Q: The problem at this site is mostly one of charge. The target is an HU family DNA-binding protein from bacteria, and the face in question is crowded with lysines and arginines, broken by a few glutamates and small nonpolar patches. A binder has to pair with those charges and still find something greasy to rest on. The binder here is a nanobody, with residues numbered sequentially along the chain.
The target sequence: MNKGDLINKIAESAKITKAQATDALNAVLDGINGELKSGGKVTLIGFGTFSVSVREARTGRNPQTGASIKIGAKKVVKFKPGKELSDSVN
The starting nanobody: EVQLVESGGGLVQAGGSLRLSCAASGFDFDIYEMTWYRQAPGKEREWVAAIESDGTTDYADSVKGRFTISRDNSKNTVYLQMNSLKPEDTAVYYCNVLILTRGGRIAAYWGQGTQVTVSS

Computed backbone of the complex, before any changes:
Amino acid sequence: MNKGDLINKIAESAKITKAQATDALNAVLDGINGELKSGGKVTLIGFGTFSVSVREARTGRNPQTGASIKIGAKKVVKFKPGKELSDSVN
Amino acid sequence: EVQLVESGGGLVQAGGSLRLSCAASGFDFDIYEMTWYRQAPGKEREWVAAIESDGTTDYADSVKGRFTISRDNSKNTVYLQMNSLKPEDTAVYYCNVLILTRGGRIAAYWGQGTQVTVSS
């Protein structure tokens, strides 16, 4: 199932056009992206929480040359399922 | 407030073992990578091991095969099992976390450290 399939489900269930469903889904995704970029979290009650964690900087190796390189700290997007969602798949 | 408290250090003979603990509080522990560092006298602090939220581990070459990092998310605790200890492992061991703060800034938090001394 992809983004287009979800748009079709939204359009059918909400009895709106595919264009309107596309705009609605994009607004949700952009809202999540914007909040995460600012260091916030997005909590969807009954579903889960989107957040950002940080991985520590390490020394790595260039796979082409074998030379040591410094790998900087990296932000990592996380999704933590809520209890309701987790229980629903069991 | 973020707190990290290391314990389990001590004096041990070469070839011996120690298990370090780091009790964490004040943040969402189970989503963050946790890291051990060490600092020997007169040397720069060096990275030792890391464990990601999914349990994926990584080690410095100098400790690989001898040290094992683990975590217990139910206790908000990260561990470092140190086996086959050498005099060159003598250092203060620090627990560390990087946290993304409001405004998009990364903040580093450190414990006060626990001393490990390995005698020959």
How does it engage the site?

A: In the model, mainly through its three CDR loops. In CDR1, Asp28 and Asp30 form salt bridges with the target's Lys41 and Lys80, while Glu33 pairs with Arg58, packs against Arg55 and hydrogen-bonds to the backbone of Glu56. In CDR2, Asp58 also pairs with Arg58. In CDR3, Leu98 and Ile106 rest on Val54, Leu100 packs against Gly39, Val52 and Lys75, and Arg102 pairs with Glu35. Structures and binding effects alike are calculated estimates here, and only experiment could confirm them.

Q: Trial 1 makes two replacements, Y32N in CDR1 and R102D in CDR3. What happens?

A: Predicted affinity is essentially unchanged, so the parent sequence stays. Tyr32 packs on the target's Ser53, and Asn32 keeps only slight contact there. Arg102 loses its salt bridge with Glu35, since aspartate carries the same charge as that glutamate. Neither original contact seems indispensable, though the pair could hide opposing effects.

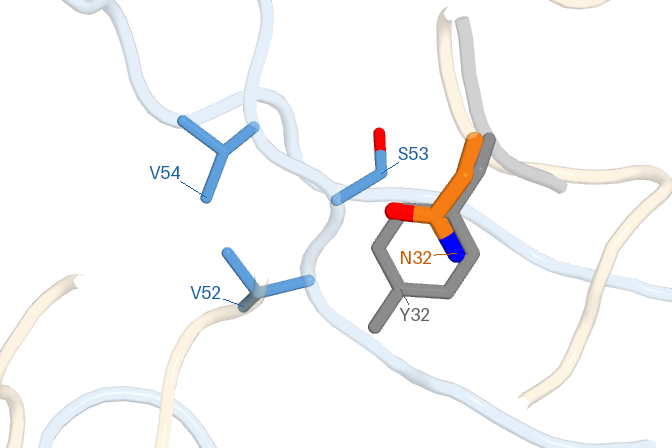
Close-up of Y32N, with the old side chain in gray, the new one in orange and the target's Val52, Ser53 and Val54 in blue. Each close-up shows one of several predicted models, with close polar atoms joined by dashes; the text follows the consensus of the predictions, so the two can differ.

Q: Trial 2 is G103F, a large aromatic side chain in place of a CDR3 glycine.

A: The modelled interface neither improves nor deteriorates, and the parent sequence is kept. Gly103 shares a backbone-to-backbone hydrogen bond with the target's Ser38. Phe103 loses it and touches Ser38 only lightly. Elsewhere, Tyr32 gains a hydrogen bond to the backbone of the target's Val52, and the binder's Glu52 packs on Arg55, which may offset the loss.

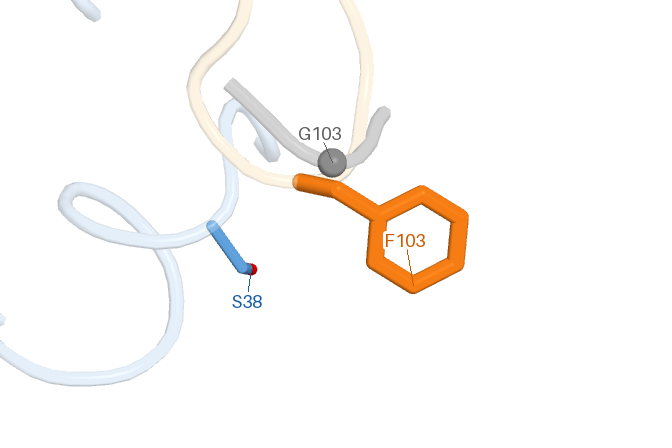
Close-up of G103F beside the target's Ser38.

Q: Trial 3 combines I31D in CDR1 with R102Y in CDR3.

A: This pair is expected to reduce affinity, so it is not carried forward. Ile31 begins with light contacts to the target's Ser51, Ser53 and Lys78, and Arg102 with its salt bridge to Glu35. The variant's placement is too uncertain to say what replaces them. An aspartate near lysines might look promising, so the contacts leave the result unexplained, and the two replacements cannot be separated.

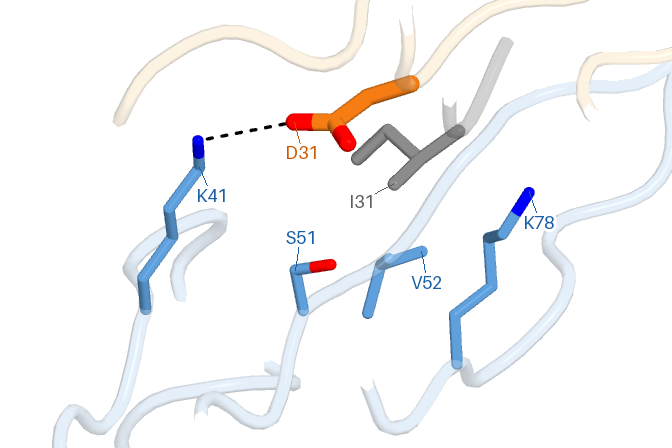
Close-up of I31D with the target's Lys41, Ser51, Val52 and Lys78.

Q: Trial 4 returns to CDR3 with I99T and G103N.

A: It is predicted to bind about as tightly as the parent sequence, which remains in place. Residue 99 has a glancing contact with the target's Val54 either way. Asn103 loses the backbone hydrogen bond to Ser38, as Phe103 does. The binder's Glu33 also ends up near the target's Glu56, a pairing of like charges, yet the overall estimate barely moves.

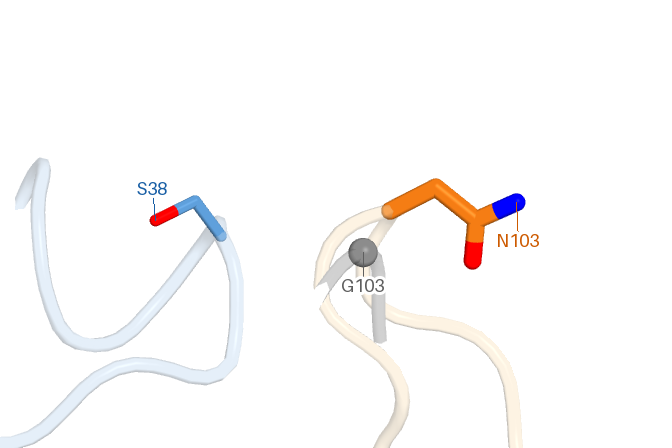
Close-up of G103N beside the target's Ser38.

Q: Trial 5 puts a negative charge at the same glycine: G103E.

A: Again there is no meaningful change in predicted binding, and the parent sequence stands. The backbone hydrogen bond to Ser38 goes, leaving slight contact, while Ile31 packs on the target's Ser53 and the binder's Glu52 on Arg55. Aromatic, polar and acidic side chains have now all been tried here with the same flat result, so this hydrogen bond appears to contribute little.

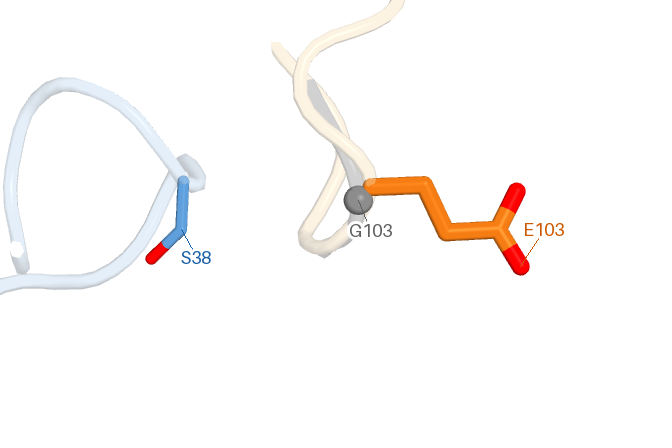
Close-up of G103E beside the target's Ser38.

Q: Trial 6 reverses a charge in CDR1: E33R.

A: The modelled interface improves, and E33R is carried into the parent sequence. Glu33 gives up its salt bridge with the target's Arg58, but the binder's Asp58 still holds that arginine. Arg33 instead pairs with Glu56, and both Thr35 and Trp47 now hydrogen-bond to that glutamate. Some contacts disappear, including Tyr32 on the target's Ser53. The likely reason for the gain is opposite charge: arginine suits Glu56 better than glutamate does, even with Arg55 close by.

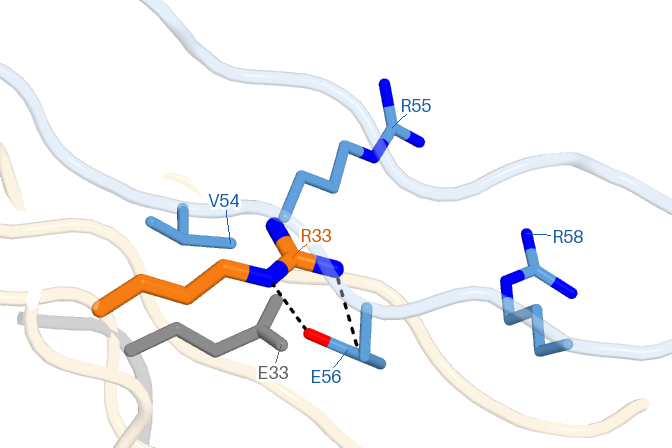
Close-up of E33R with the target's Val54, Arg55, Glu56 and Arg58.

Q: Trial 7 pairs I31L in CDR1 with L98Y in CDR3.

A: Predicted affinity holds level, so neither replacement is kept. Leu31 packs on the target's Lys80, where Ile31 has only light contacts. Tyr98 still packs on Val54 and Glu56, just as Leu98 does, and Tyr37 gains a hydrogen bond to the backbone of Ala57. With the main packing preserved, a flat result is unsurprising, though one replacement could be masking the other.

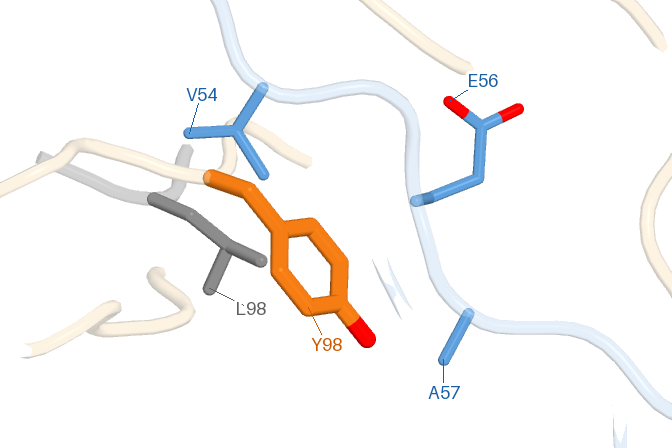
Close-up of L98Y with the target's Val54, Glu56 and Ala57.

Q: Trial 8 strips the same CDR3 position back with L98G, alongside T101V.

A: This is predicted to weaken binding severely, and the parent sequence is unchanged. Leu98 packs on the target's Val54 and Glu56, whereas Thr101 only grazes Ser38 and Gly39. The model does not place the variant reliably. Glycine has no side chain to cover Val54, which may be the cause, but T101V came along with it and cannot be excluded.

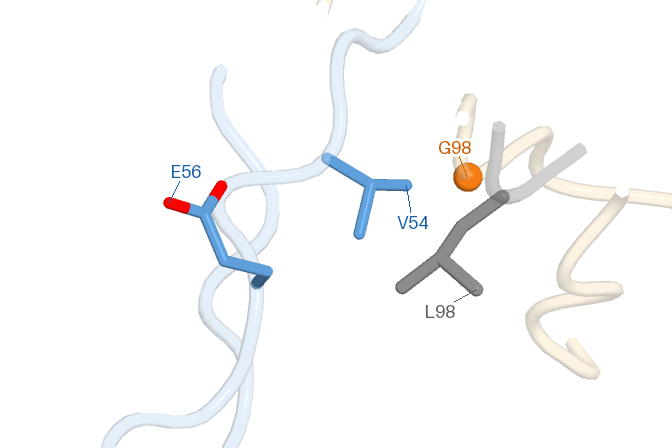
Close-up of L98G with the target's Val54 and Glu56.

Q: Trial 9 brings back Y32N and adds L100W in CDR3.

A: The pair is predicted to bind more tightly, and both replacements join the parent sequence. Tyr32 now has only a slight contact with the target's Val52, so little is lost when Asn32 makes no lasting contact. Trp100 keeps the packing on Gly39, Val52 and Lys75 and adds a hydrogen bond to the backbone of Leu36. Ile106 stops packing on Lys75. The larger aromatic side chain plausibly drives the gain, but the pair does not prove it.

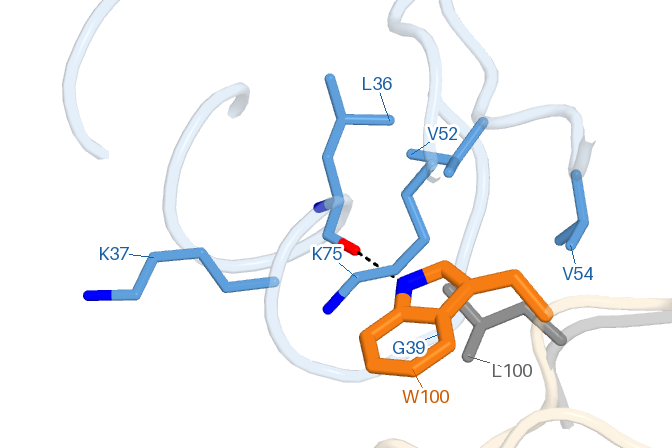
Close-up of L100W with the target's Leu36, Lys37, Gly39, Val52, Val54 and Lys75.

Q: Trial 10 alters two acidic positions: D28E in CDR1 and D58T in CDR2.

A: A large loss of affinity is expected, and neither is adopted. Glu28 keeps the salt bridge with the target's Lys41. Thr58, being uncharged, cannot replace Asp58's salt bridge with Arg58, and it has no lasting contact. The whole binder also shifts, and Leu98 no longer packs on Glu56. The lost charge at 58 is the likelier culprit, although the two replacements were not tested apart.

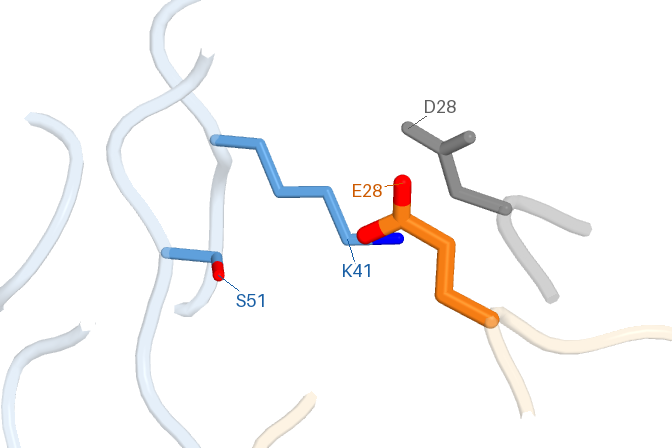
Close-up of D28E with the target's Lys41 and Ser51.

Q: Trial 11 restores two original residues, R33E and W100L, while keeping Asn32.

A: The modelled interface deteriorates, so Arg33 and Trp100 stay. Glu33 goes back to pairing with the target's Arg58 and gives up Glu56. Leu100 keeps its packing but loses the hydrogen bond to the backbone of Leu36. Several hydrogen bonds appear elsewhere, including one from the binder's Ser53 to Lys78, without making up the difference. This fits the earlier gains at both positions, but not how much each contributes.

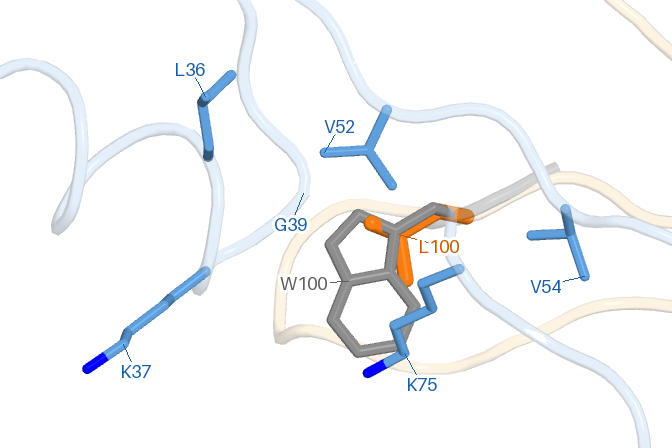
Close-up of W100L with the target's Leu36, Lys37, Gly39, Val52, Val54 and Lys75.

Q: Trial 12 makes two conservative replacements, I31L in CDR1 and I106V in CDR3.

A: Together they are predicted to strengthen binding, and both enter the parent sequence. Ile31 packs on the target's Ser51, while Leu31 packs on Thr49 and Lys80. Val106 stays on Val54, as Ile106 does. Thr35 now packs on Glu56 as well, though Arg33 keeps only its salt bridge there. The clearest change is at 31, where leucine's differently shaped nonpolar side chain may fit better, but credit belongs to the pair.

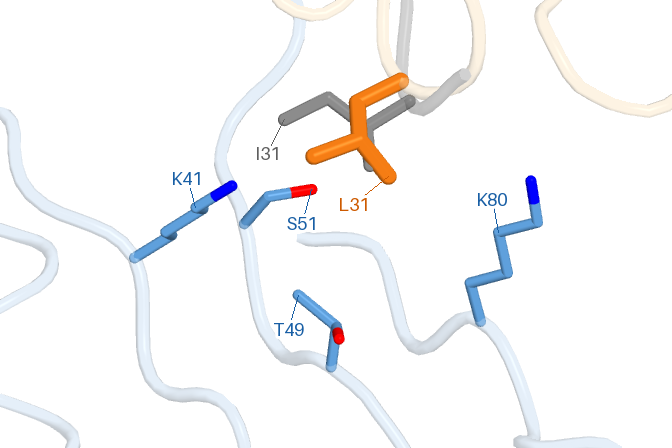
Close-up of I31L with the target's Lys41, Thr49, Ser51 and Lys80.

Q: Trial 13 replaces an acidic CDR2 residue and a nonpolar CDR3 one: E52L and L98F.

A: Predicted binding drops sharply, and the parent sequence is retained. The binder's Glu52 forms salt bridges with the target's Arg55 and Lys78, which an uncharged leucine cannot do. Leu98 packs on Val54 and Glu56. The variant's own position is unreliable, so the model cannot show whether Phe98 keeps that packing or which replacement does the damage.

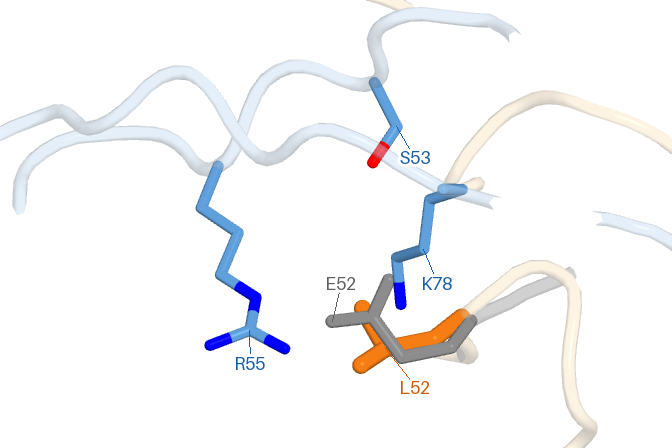
Close-up of E52L, with the variant laid onto the earlier design's pose, and the target's Ser53, Arg55 and Lys78.

Q: Trial 14 makes two nonpolar positions polar, with L31Q and L98E.

A: It is expected to reduce affinity greatly, so both leucines remain. Leu31 packs on the target's Thr49 and Lys80, and Leu98 on Val54 and Glu56. No trustworthy placement exists for the variant. A glutamate at 98 would bring negative charge towards Glu56 and suit Val54 poorly, a plausible reason, but L31Q may share the blame.

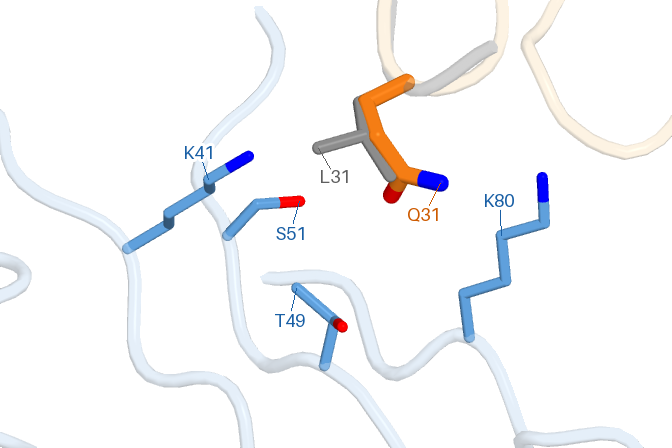
Close-up of L31Q, with the variant laid onto the earlier design's pose, and the target's Lys41, Thr49, Ser51 and Lys80.

Q: Trial 15 tests L98Y by itself, with Leu31 already present.

A: The single replacement is predicted to bind far more weakly, and Leu98 is kept. Tyr98 has no lasting contact, the binder shifts, and both Asp58's salt bridge with the target's Arg58 and Val106's packing on Val54 vanish. In trial 7, Tyr98 kept its packing and the estimate was flat. The parent sequence has since gained Asn32, Trp100 and Val106, so tolerance at 98 seems to depend on its surroundings. The contacts do not reveal which change matters.

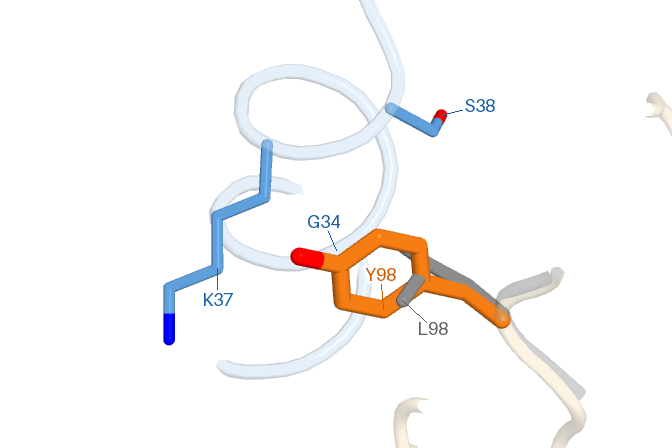
Close-up of L98Y, with the old binder laid onto the new pose, and the target's Gly34, Lys37 and Ser38.

Q: Trial 16 is T56G in CDR2.

A: The estimate stays put, and so does the parent sequence. Neither Thr56 nor Gly56 makes a lasting contact with the target, so there is little for the replacement to disturb.

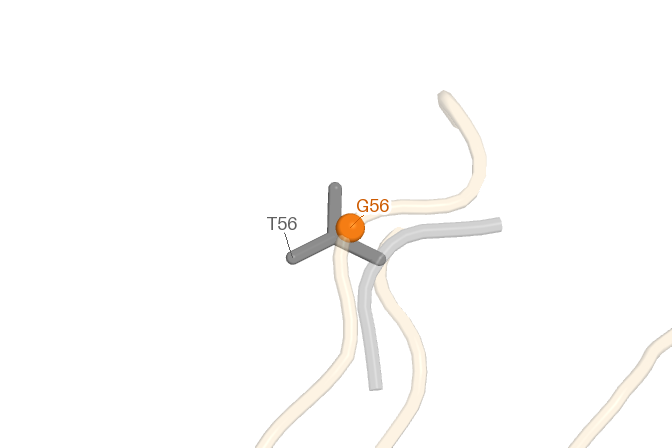
Close-up of T56G, where no target residue is close enough to be drawn.

Q: Trial 17 places a longer, nonpolar side chain in CDR1: T35M.

A: The modelled interface deteriorates badly, so Thr35 stays. Thr35 hydrogen-bonds to the target's Glu56 and packs on it. Met35 only brushes Glu56 and Lys70, and its nonpolar side chain cannot supply that hydrogen bond. Trp47 also loses its packing on Glu56 and Arg58, and Asp58 its salt bridge with Arg58. This is a single replacement, so the predicted loss traces to position 35.

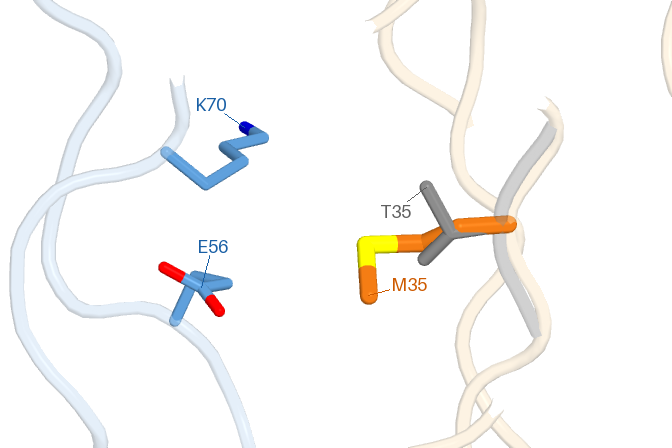
Close-up of T35M, with the old binder laid onto the new pose, and the target's Glu56 and Lys70.

Q: Which design comes out best overall?

A: The parent sequence left by trial 12, carrying I31L, Y32N, E33R, L100W and I106V. It is predicted to bind far more tightly than the starting nanobody, with moderate confidence in its modelled interface.
The final sequence: EVQLVESGGGLVQAGGSLRLSCAASGFDFDLNRMTWYRQAPGKEREWVAAIESDGTTDYADSVKGRFTISRDNSKNTVYLQMNSLKPEDTAVYYCNVLIWTRGGRVAAYWGQGTQVTVSS

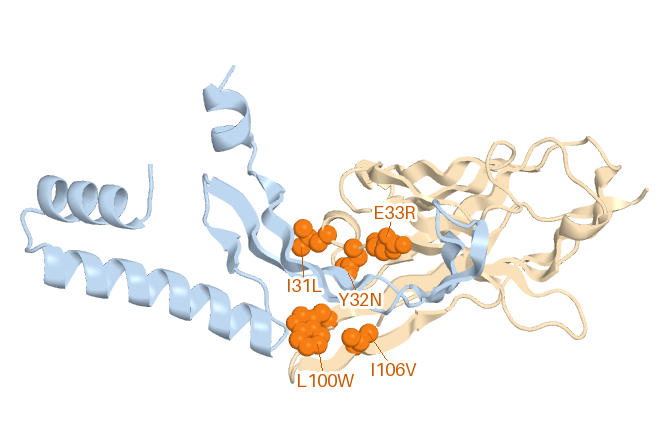
The whole final complex, with the target in pale blue, the binder in pale orange and the side chains that differ from the start as orange spheres.

Q: What, then, does this target want from a binder?

A: The predictions favor matching its charges one by one. Around the target's Glu56, they favor arginine at 33 and a small, hydrogen-bonding threonine at 35, with Trp47 alongside. For the basic residues, they favor acids: Asp28 on Lys41, Asp30 on Lys80, Glu52 on Arg55 and Lys78, and Asp58 on Arg58. Losing the acid at 52 or 58 coincides with steep predicted losses, though each time with a second replacement, and position 30 is untested.

Between the charges, nonpolar contact matters. Leucine is the safest choice at 98, over Val54: glycine, phenylalanine and glutamate all appear in sharply weakened pairs, and tyrosine fails alone in the later parent sequence despite being tolerated earlier. Tryptophan at 100, leucine at 31 and valine at 106 are favored too, with less certainty, because each arrived in a pair.

Positions 103 and 56 look permissive, and the salt bridge from Arg102 to Glu35 may be dispensable. What to avoid is an uncharged side chain where an acid meets lysine or arginine, a bulky nonpolar one at 35, and a polar or missing one at 98.